# Side-chain preferences of a minibinder against a TACK group nucleotidyltransferase domain

The binder covers one face of a target helix, rich in leucine and acidic residues, together with neighbouring loops and strands that carry further carboxylates. The target is a nucleotidyltransferase domain-containing protein from the TACK group of archaea, and the binder is a helical protein of 90 residues. All structures and binding effects described here, however plausible, are computed rather than measured.

Target sequence: MAAGCSLKDSAIEVAEELAQFVSSKLRDVVAVLHGSYARGDFNGWSDVDVLAVVKGPLPQDPLRRLDLVEGCLARAPRVEPIMITLEEFKTLLKKNDPLTLSALGEGVPLVGGLEALLREADI

Starting binder sequence: MSEETRAGLARVRGMAEAARGGPEQEAKLAEVRPYLEVIMTSREAKDRRLAAKLVRQALKELVQLFDDPEIHRQLRAGGRVMSRVIEEAQ

Each candidate is made from the working design, the best so far, and compared with it. Substitutions are always in the binder, and target residues are marked as such.

## Binder helix 3 and its surroundings

Candidate 1 carries L50Y in helix 3, where the leucine lies against target L63, L66, D67 and E70. The change is predicted to help binding greatly, and it enters the working design. Y50 keeps target L63 and L66 and reaches target L73, while binder K46 replaces R49 as the salt-bridge partner of target E70. The larger ring probably covers the leucine patch more fully.

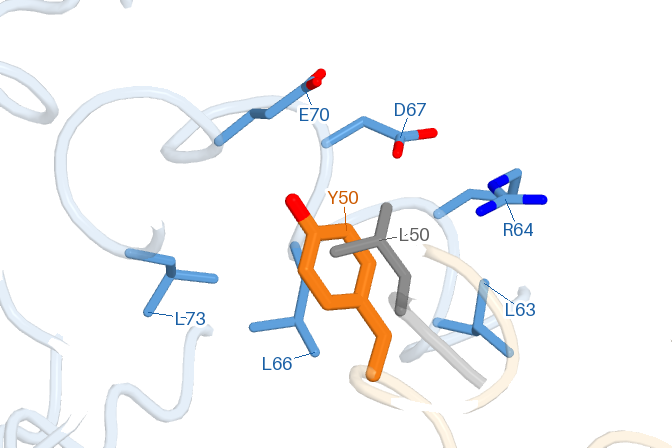
L50Y beside target L63, L66 and L73, with the old side chain gray, the new one orange and target residues blue. Here and below, any dashes link polar atoms that lie close in one sampled model; the text goes by what most predictions agree on, which may be fewer bonds.

Candidate 2 is Q25E+V38I+Y50L+Q57R. In helix 2, Q25 has no steady partner and V38 grazes target L63; in helix 3, Y50 covers the leucine patch and Q57 meets target I82. With these substitutions, the complex is expected to be less stable. I38 settles against target L63 and R57 hydrogen-bonds to the backbone of target P81, but L50 falls short of target L73. Reversing the earlier gain is the likeliest cause.

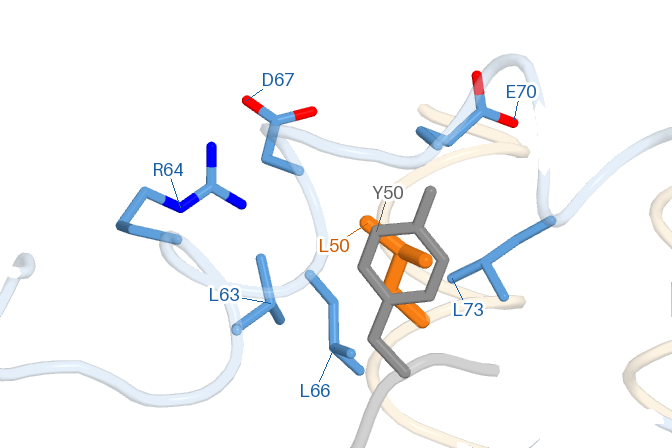
Y50L with target L63, L66, D67, E70 and L73.

Candidate 3 is E24V+Y35W+K53Y+Q64M. E24 brushes target K95, Y35 contacts target D61 and L63, and Q64 rests on target P98. K53 pairs with target E80 and hydrogen-bonds to the backbone of target P77. Predicted affinity is lower than for the working design. M64 keeps its contact, but W35 and Y53 only skim the surface, so lost polar bonds at either position could be responsible.

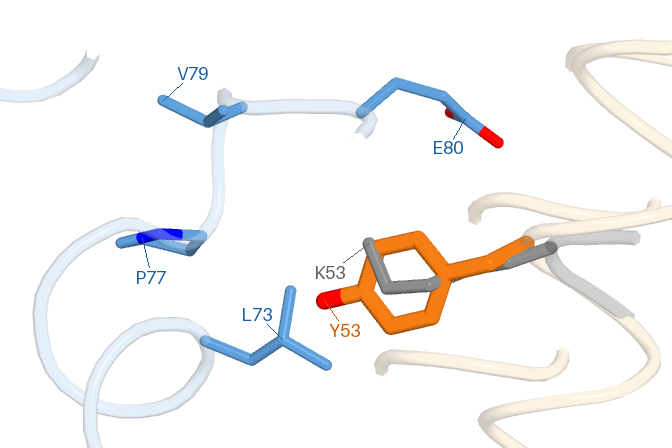
K53Y with target L73, P77, V79 and E80.

Candidate 4 places A10E in helix 1, where the alanine makes no lasting target contact. Modelling suggests that the binder retains its affinity. The glutamate also finds no partner, consistent with its distance from the target, and is not adopted.

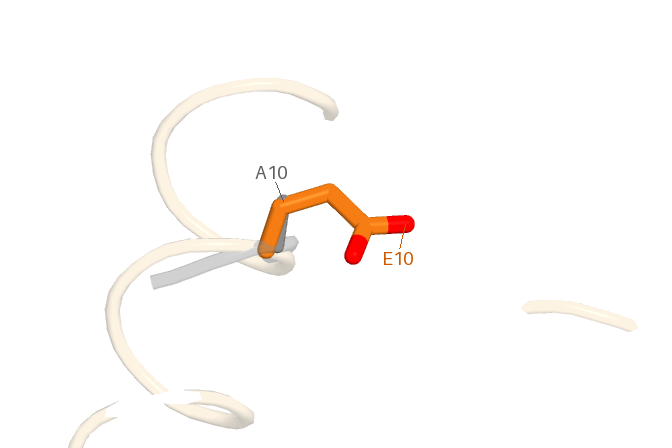
A10E, with no target residue near enough to be drawn.

Candidate 5 is Y50Q+Q57D+K60S+Q64D, all in helix 3. Y50 covers the leucines, Q57 and Q64 touch target I82 and P98 respectively, and K60 forms salt bridges with target D47 and D49. The combination is predicted to hurt binding severely. No reliable bound arrangement emerges, so new contacts cannot be assigned. Losing the ring and adding negative charge near an acidic surface are both plausible causes.

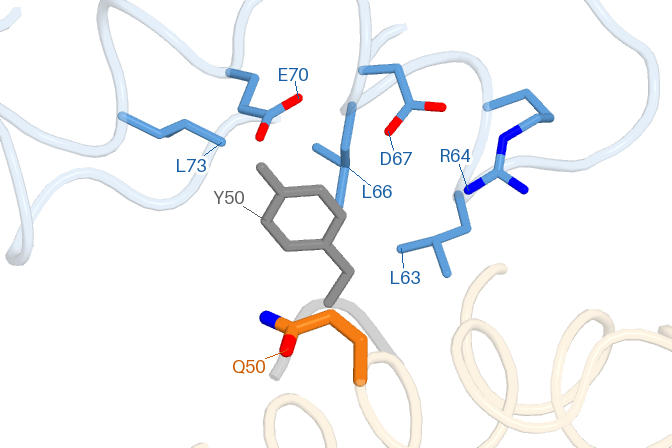
Y50Q with target L63, L66, E70 and L73.

Candidate 6 is D47Y+L54Y. Binder D47 touches target L63 and pairs with target R64, while L54 nestles against target P62, L63 and L66. If the binder acquires both tyrosines, the complex is expected to be far less stable. Its geometry becomes uncertain, perhaps because a salt bridge disappears or a ring crowds a site suited to leucine.

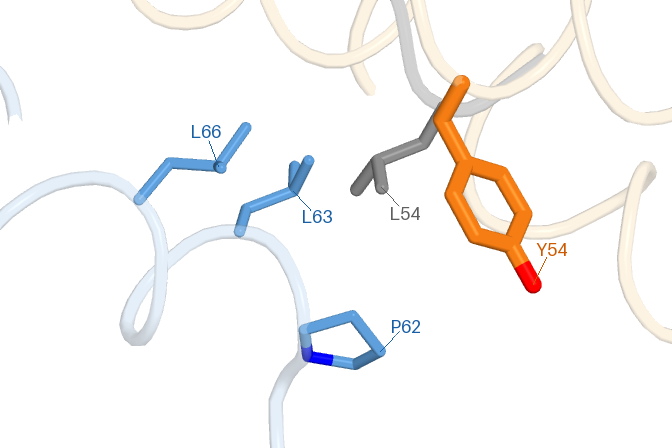
L54Y with target P62, L63 and L66.

## The acidic strands and the neighbouring leucine patch

Candidate 7 is K53I+R56N, replacing helix 3 residues that both form salt bridges with target E80. Computed affinity is similar, and the working design stays unchanged. I53 lies against target L73 and E80, and N56 hydrogen-bonds to target D47 and E80. Nonpolar contact and neutral hydrogen bonds apparently compensate for the lost charge pairs.

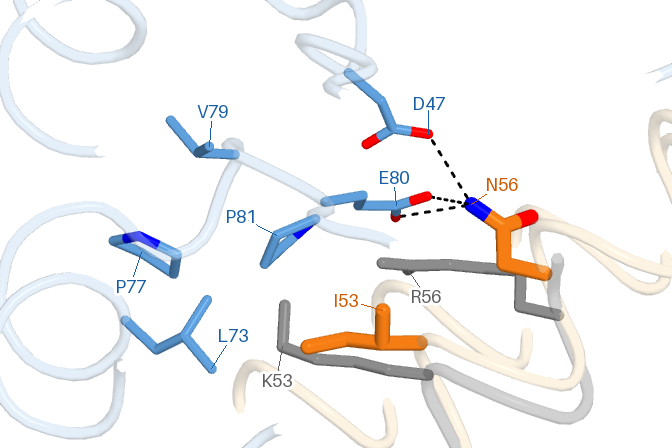
K53I+R56N with target D47, L73, P77 and E80.

Candidate 8 makes Q57R alone, at the position facing target I82. In the model, the binder keeps about the same affinity, and the substitution is not retained. Arginine rests on the same isoleucine, and its charge gains no steady partner.

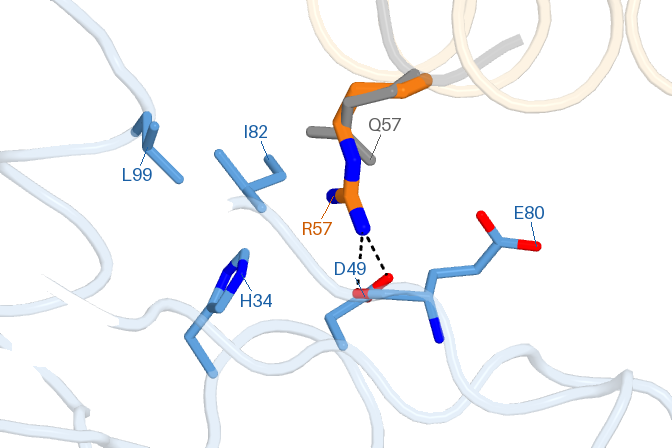
Q57R with target D49, E80 and I82.

Candidate 9 is A51Q+K53P+K60F+E61D. A51 grazes target L63, K53 engages target P77 and E80, K60 bridges target D47 and D49, and E61 sits near the like charge of target D97. The set is predicted to hurt binding greatly, and the binder cannot be placed reliably. Proline may disrupt helix 3, and both lysine charges are lost, but these effects are not separated.

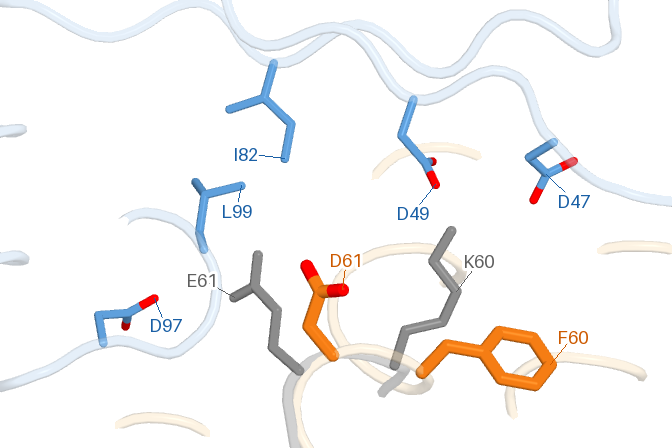
K60F+E61D laid onto the earlier design's pose, near target D47, D49 and D97.

Candidate 10 is K28L+L54G. K28 in helix 2 pairs with target D97, and L54 contacts target P62, L63 and L66. With both replaced, the complex is expected to be much less stable, and no dependable structure results. Glycine removes the nonpolar side chain and tends to weaken helices, although the lost salt bridge may also matter.

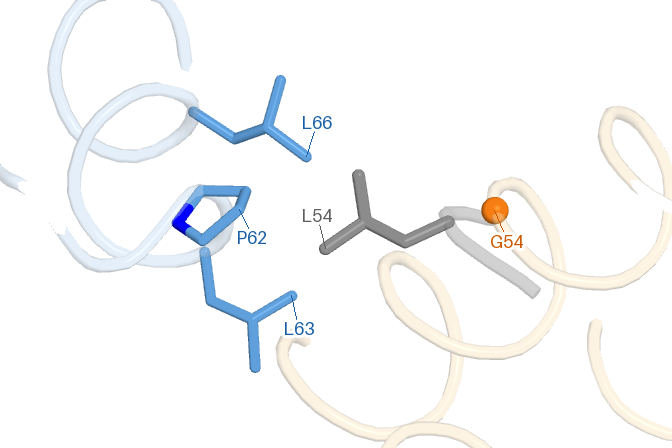
L54G with target P62, L63 and L66.

Candidate 11 isolates K53Y, replacing the lysine that engages target E80 and the backbone of target P77. Predicted affinity is lower. Y53 reaches target L73 but makes neither polar bond, and binder Y35 and K46 lose their bonds to target D61 and E70 respectively. The new nonpolar contact seems insufficient to offset these losses.

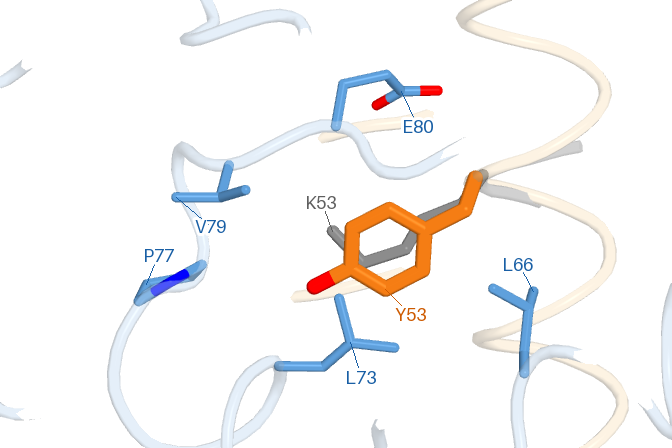
K53Y with target L66, L73, P77 and E80.

Candidate 12 is D47A+K60F. Binder D47 pairs with target R64, and binder K60 with target D47 and D49. Modelling suggests a large loss of affinity, with no well-defined complex. The likely reason is the removal of salt bridges at both ends of the contacting stretch of helix 3.

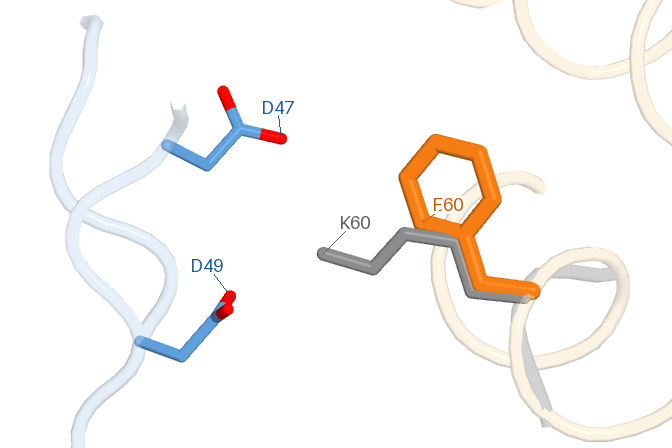
K60F laid onto the earlier design's pose, near target D47 and D49.

Candidate 13 makes K60I alone, again opposite target D47 and D49. The change is predicted to hurt binding severely and leaves the binder's placement unresolved. Isoleucine cannot pair with carboxylates, which suggests that this lysine is an important electrostatic anchor.

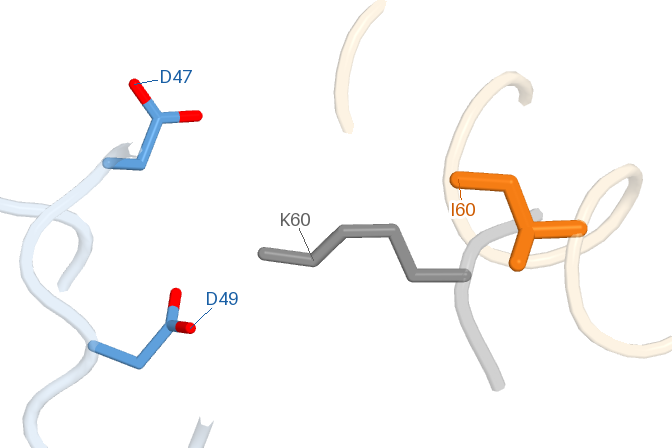
K60I with target D47 and D49.

Candidate 14 is K46G+K53A. K46 forms salt bridges with target D67 and E70, and K53 with target E80. Without these lysines, the complex is expected to be far less stable, and its contacts cannot be read. Reduced charge complementarity and a more flexible helix may both contribute.

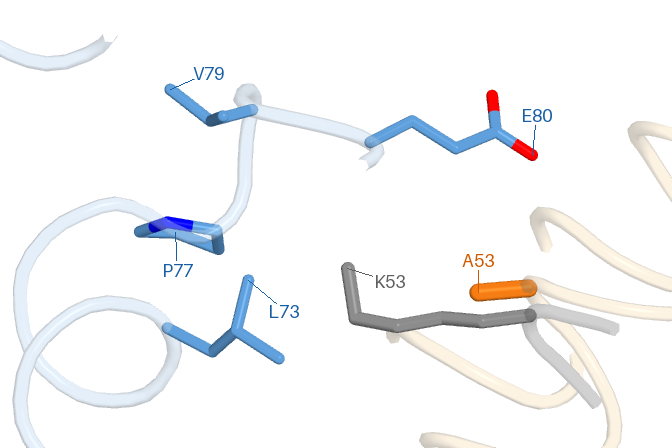
K53A with target L73, P77, V79 and E80.

Candidate 15 is K28L+K53R+Q57N+K60M. K28 pairs with target D97, K53 with target E80, and K60 with target D47 and D49, while Q57 touches target I82. Computed affinity is lower than for the working design. R53 keeps the salt bridge and bonds to the backbone of target P77 and V79, and N57 bonds to target E80, but L28 and M60 have no steady partners. The new bonds may partly offset the loss of K60.

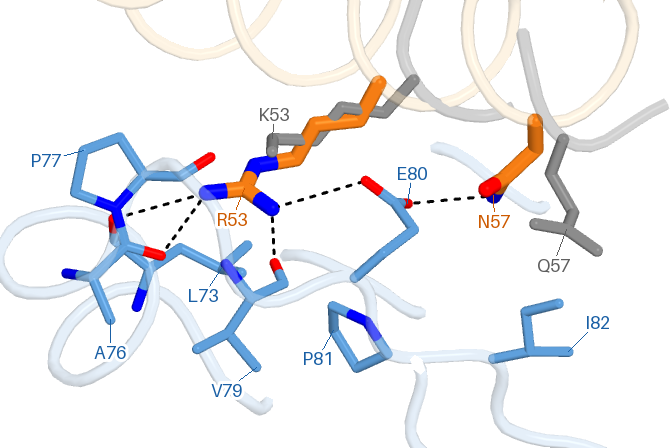
K53R+Q57N with target P77, V79, E80 and I82.

Candidate 16 is K53H+Q57R, changing the lysine at target P77 and E80 and the glutamine on target I82. Modelling suggests that the binder gains affinity, and both substitutions join the working design. H53 lies against target L73, P77 and E80 and hydrogen-bonds to that glutamate. R57 stays on target I82, and binder Y50 gains a hydrogen bond to target D67. Since Q57R alone is neutral in the model, histidine probably drives the gain, possibly with help from R57. Unlike tyrosine, its compact ring combines nonpolar contact with a bond to target E80.

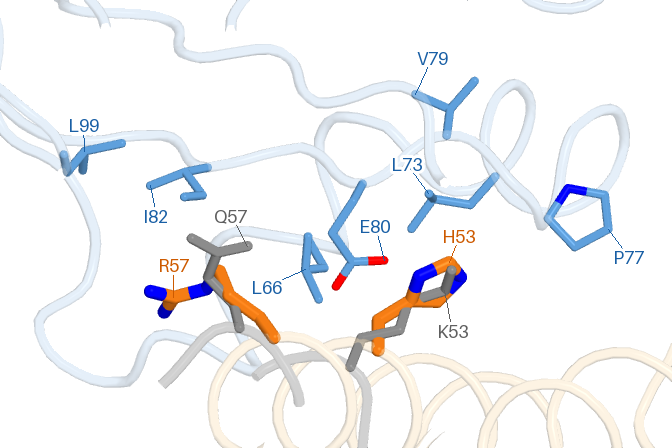
K53H+Q57R with target L73, P77, E80 and I82.

## The flanks of the interface

Candidate 17 is Y35R+A51E+R56Y+R57L. Y35 rests on target L63, which A51 only grazes. R56 engages target D47, E80 and the P77 backbone, and R57 touches target I82. These changes are predicted to hurt binding greatly, and no trustworthy complex is obtained. Removing both arginines from an acidic region, or placing charges beside target L63, could explain the result.

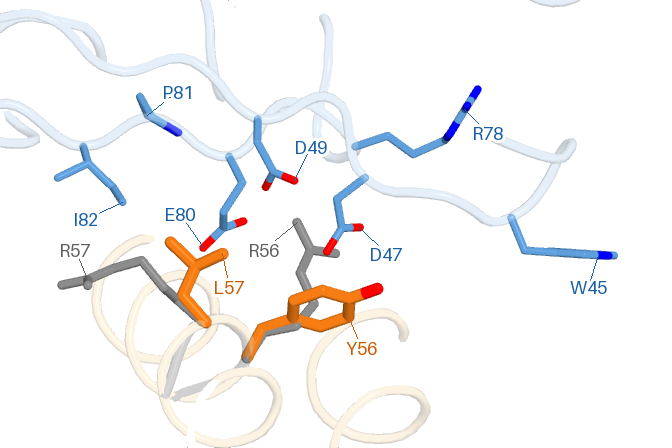
R56Y+R57L laid onto the earlier design's pose, near target D47, E80 and I82.

Candidate 18 is A10E+P34K+R49L+R84E, spanning helices 1 to 4. R49 brushes target E70, and the other residues have no steady target contact. With this set, the complex is expected to be more stable, and all four substitutions are carried forward. L49 rests on target A74, K34 lightly touches target D61, and binder Y35 regains its hydrogen bond to that aspartate. The leucine contact is a plausible contributor, but no single substitution can be credited.

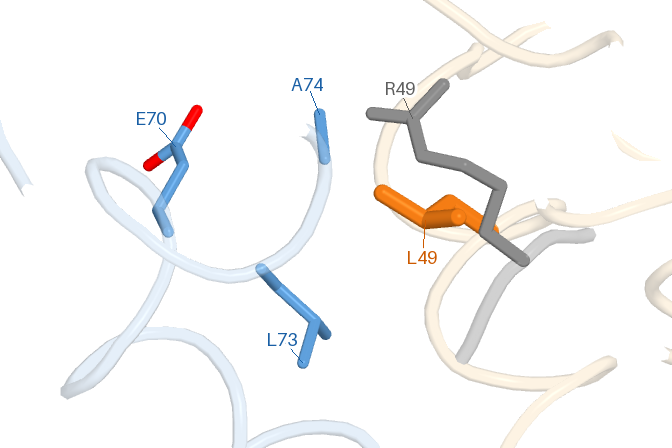
R49L with target E70, L73 and A74.

Candidate 19 carries I86W in helix 4, where isoleucine lies against target P77. Predicted affinity is lower. Tryptophan adds contact with target A74, but binder H53 loses its hydrogen bond to target E80, which now pairs with binder R57, and binder R56 approaches the like charge of target R78. The bulky ring may shift this polar network unfavorably.

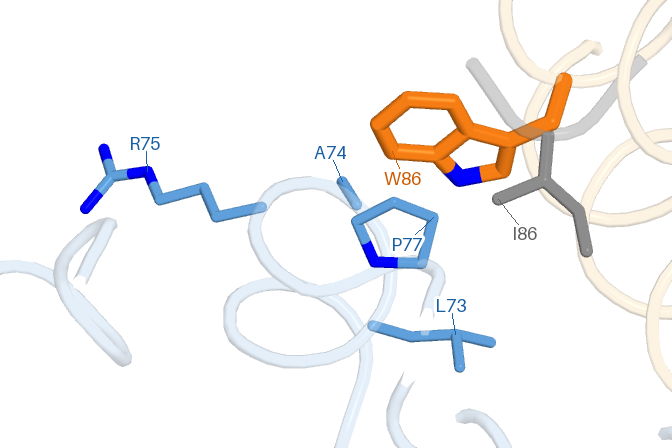
I86W with target L73, A74 and P77.

## The interface as a whole

The best design overall is candidate 18, which carries A10E+P34K+R49L+Y50 in place of L50, together with K53H+Q57R+R84E. Its interface is modelled with confidence, and it is predicted to bind far better than the starting design.

Final binder sequence: MSEETRAGLERVRGMAEAARGGPEQEAKLAEVRKYLEVIMTSREAKDRLYAAHLVRRALKELVQLFDDPEIHRQLRAGGRVMSEVIEEAQ

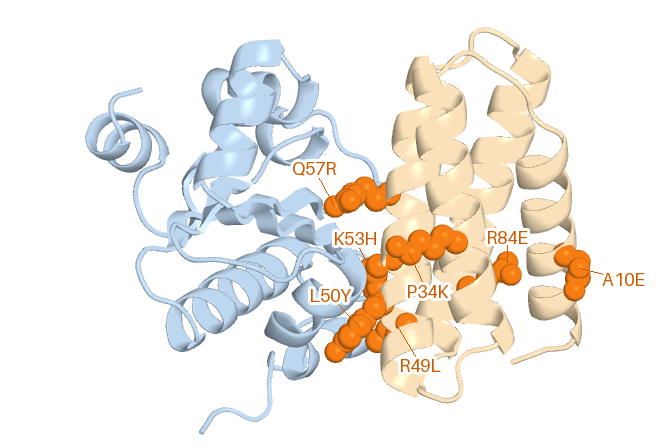
The final complex, with the target pale blue, the binder pale orange and side chains that differ from the start as orange spheres.

The predictions favor a helix 3 with a nonpolar centre and complementary charges on either side. Tyrosine at binder position 50, spanning target L63, L66 and L73, gives the clearest gain, and leucine at 54 suits the site formed by target P62, L63 and L66. At one end, binder K46 and D47 pair with target D67 and R64. At the other, binder K60 faces target D47 and D49, and is the anchor best supported by a single substitution.

Between them, the models favor a residue at 53 that reaches target L73 while bonding to target E80, as histidine does. Binder R56 adds salt bridges, and position 57 accepts glutamine or arginine against target I82. Binder Y35, L49 and I86 complete the edges.

The predictions argue against a nonpolar residue at 60, tyrosine at 53 and tryptophan at 86. On the weaker evidence of combined substitutions, they also disfavor glycine or proline within helix 3, a large change of size at 54, loss of the carboxylate at 47, and added negative charge facing the target's acidic surface.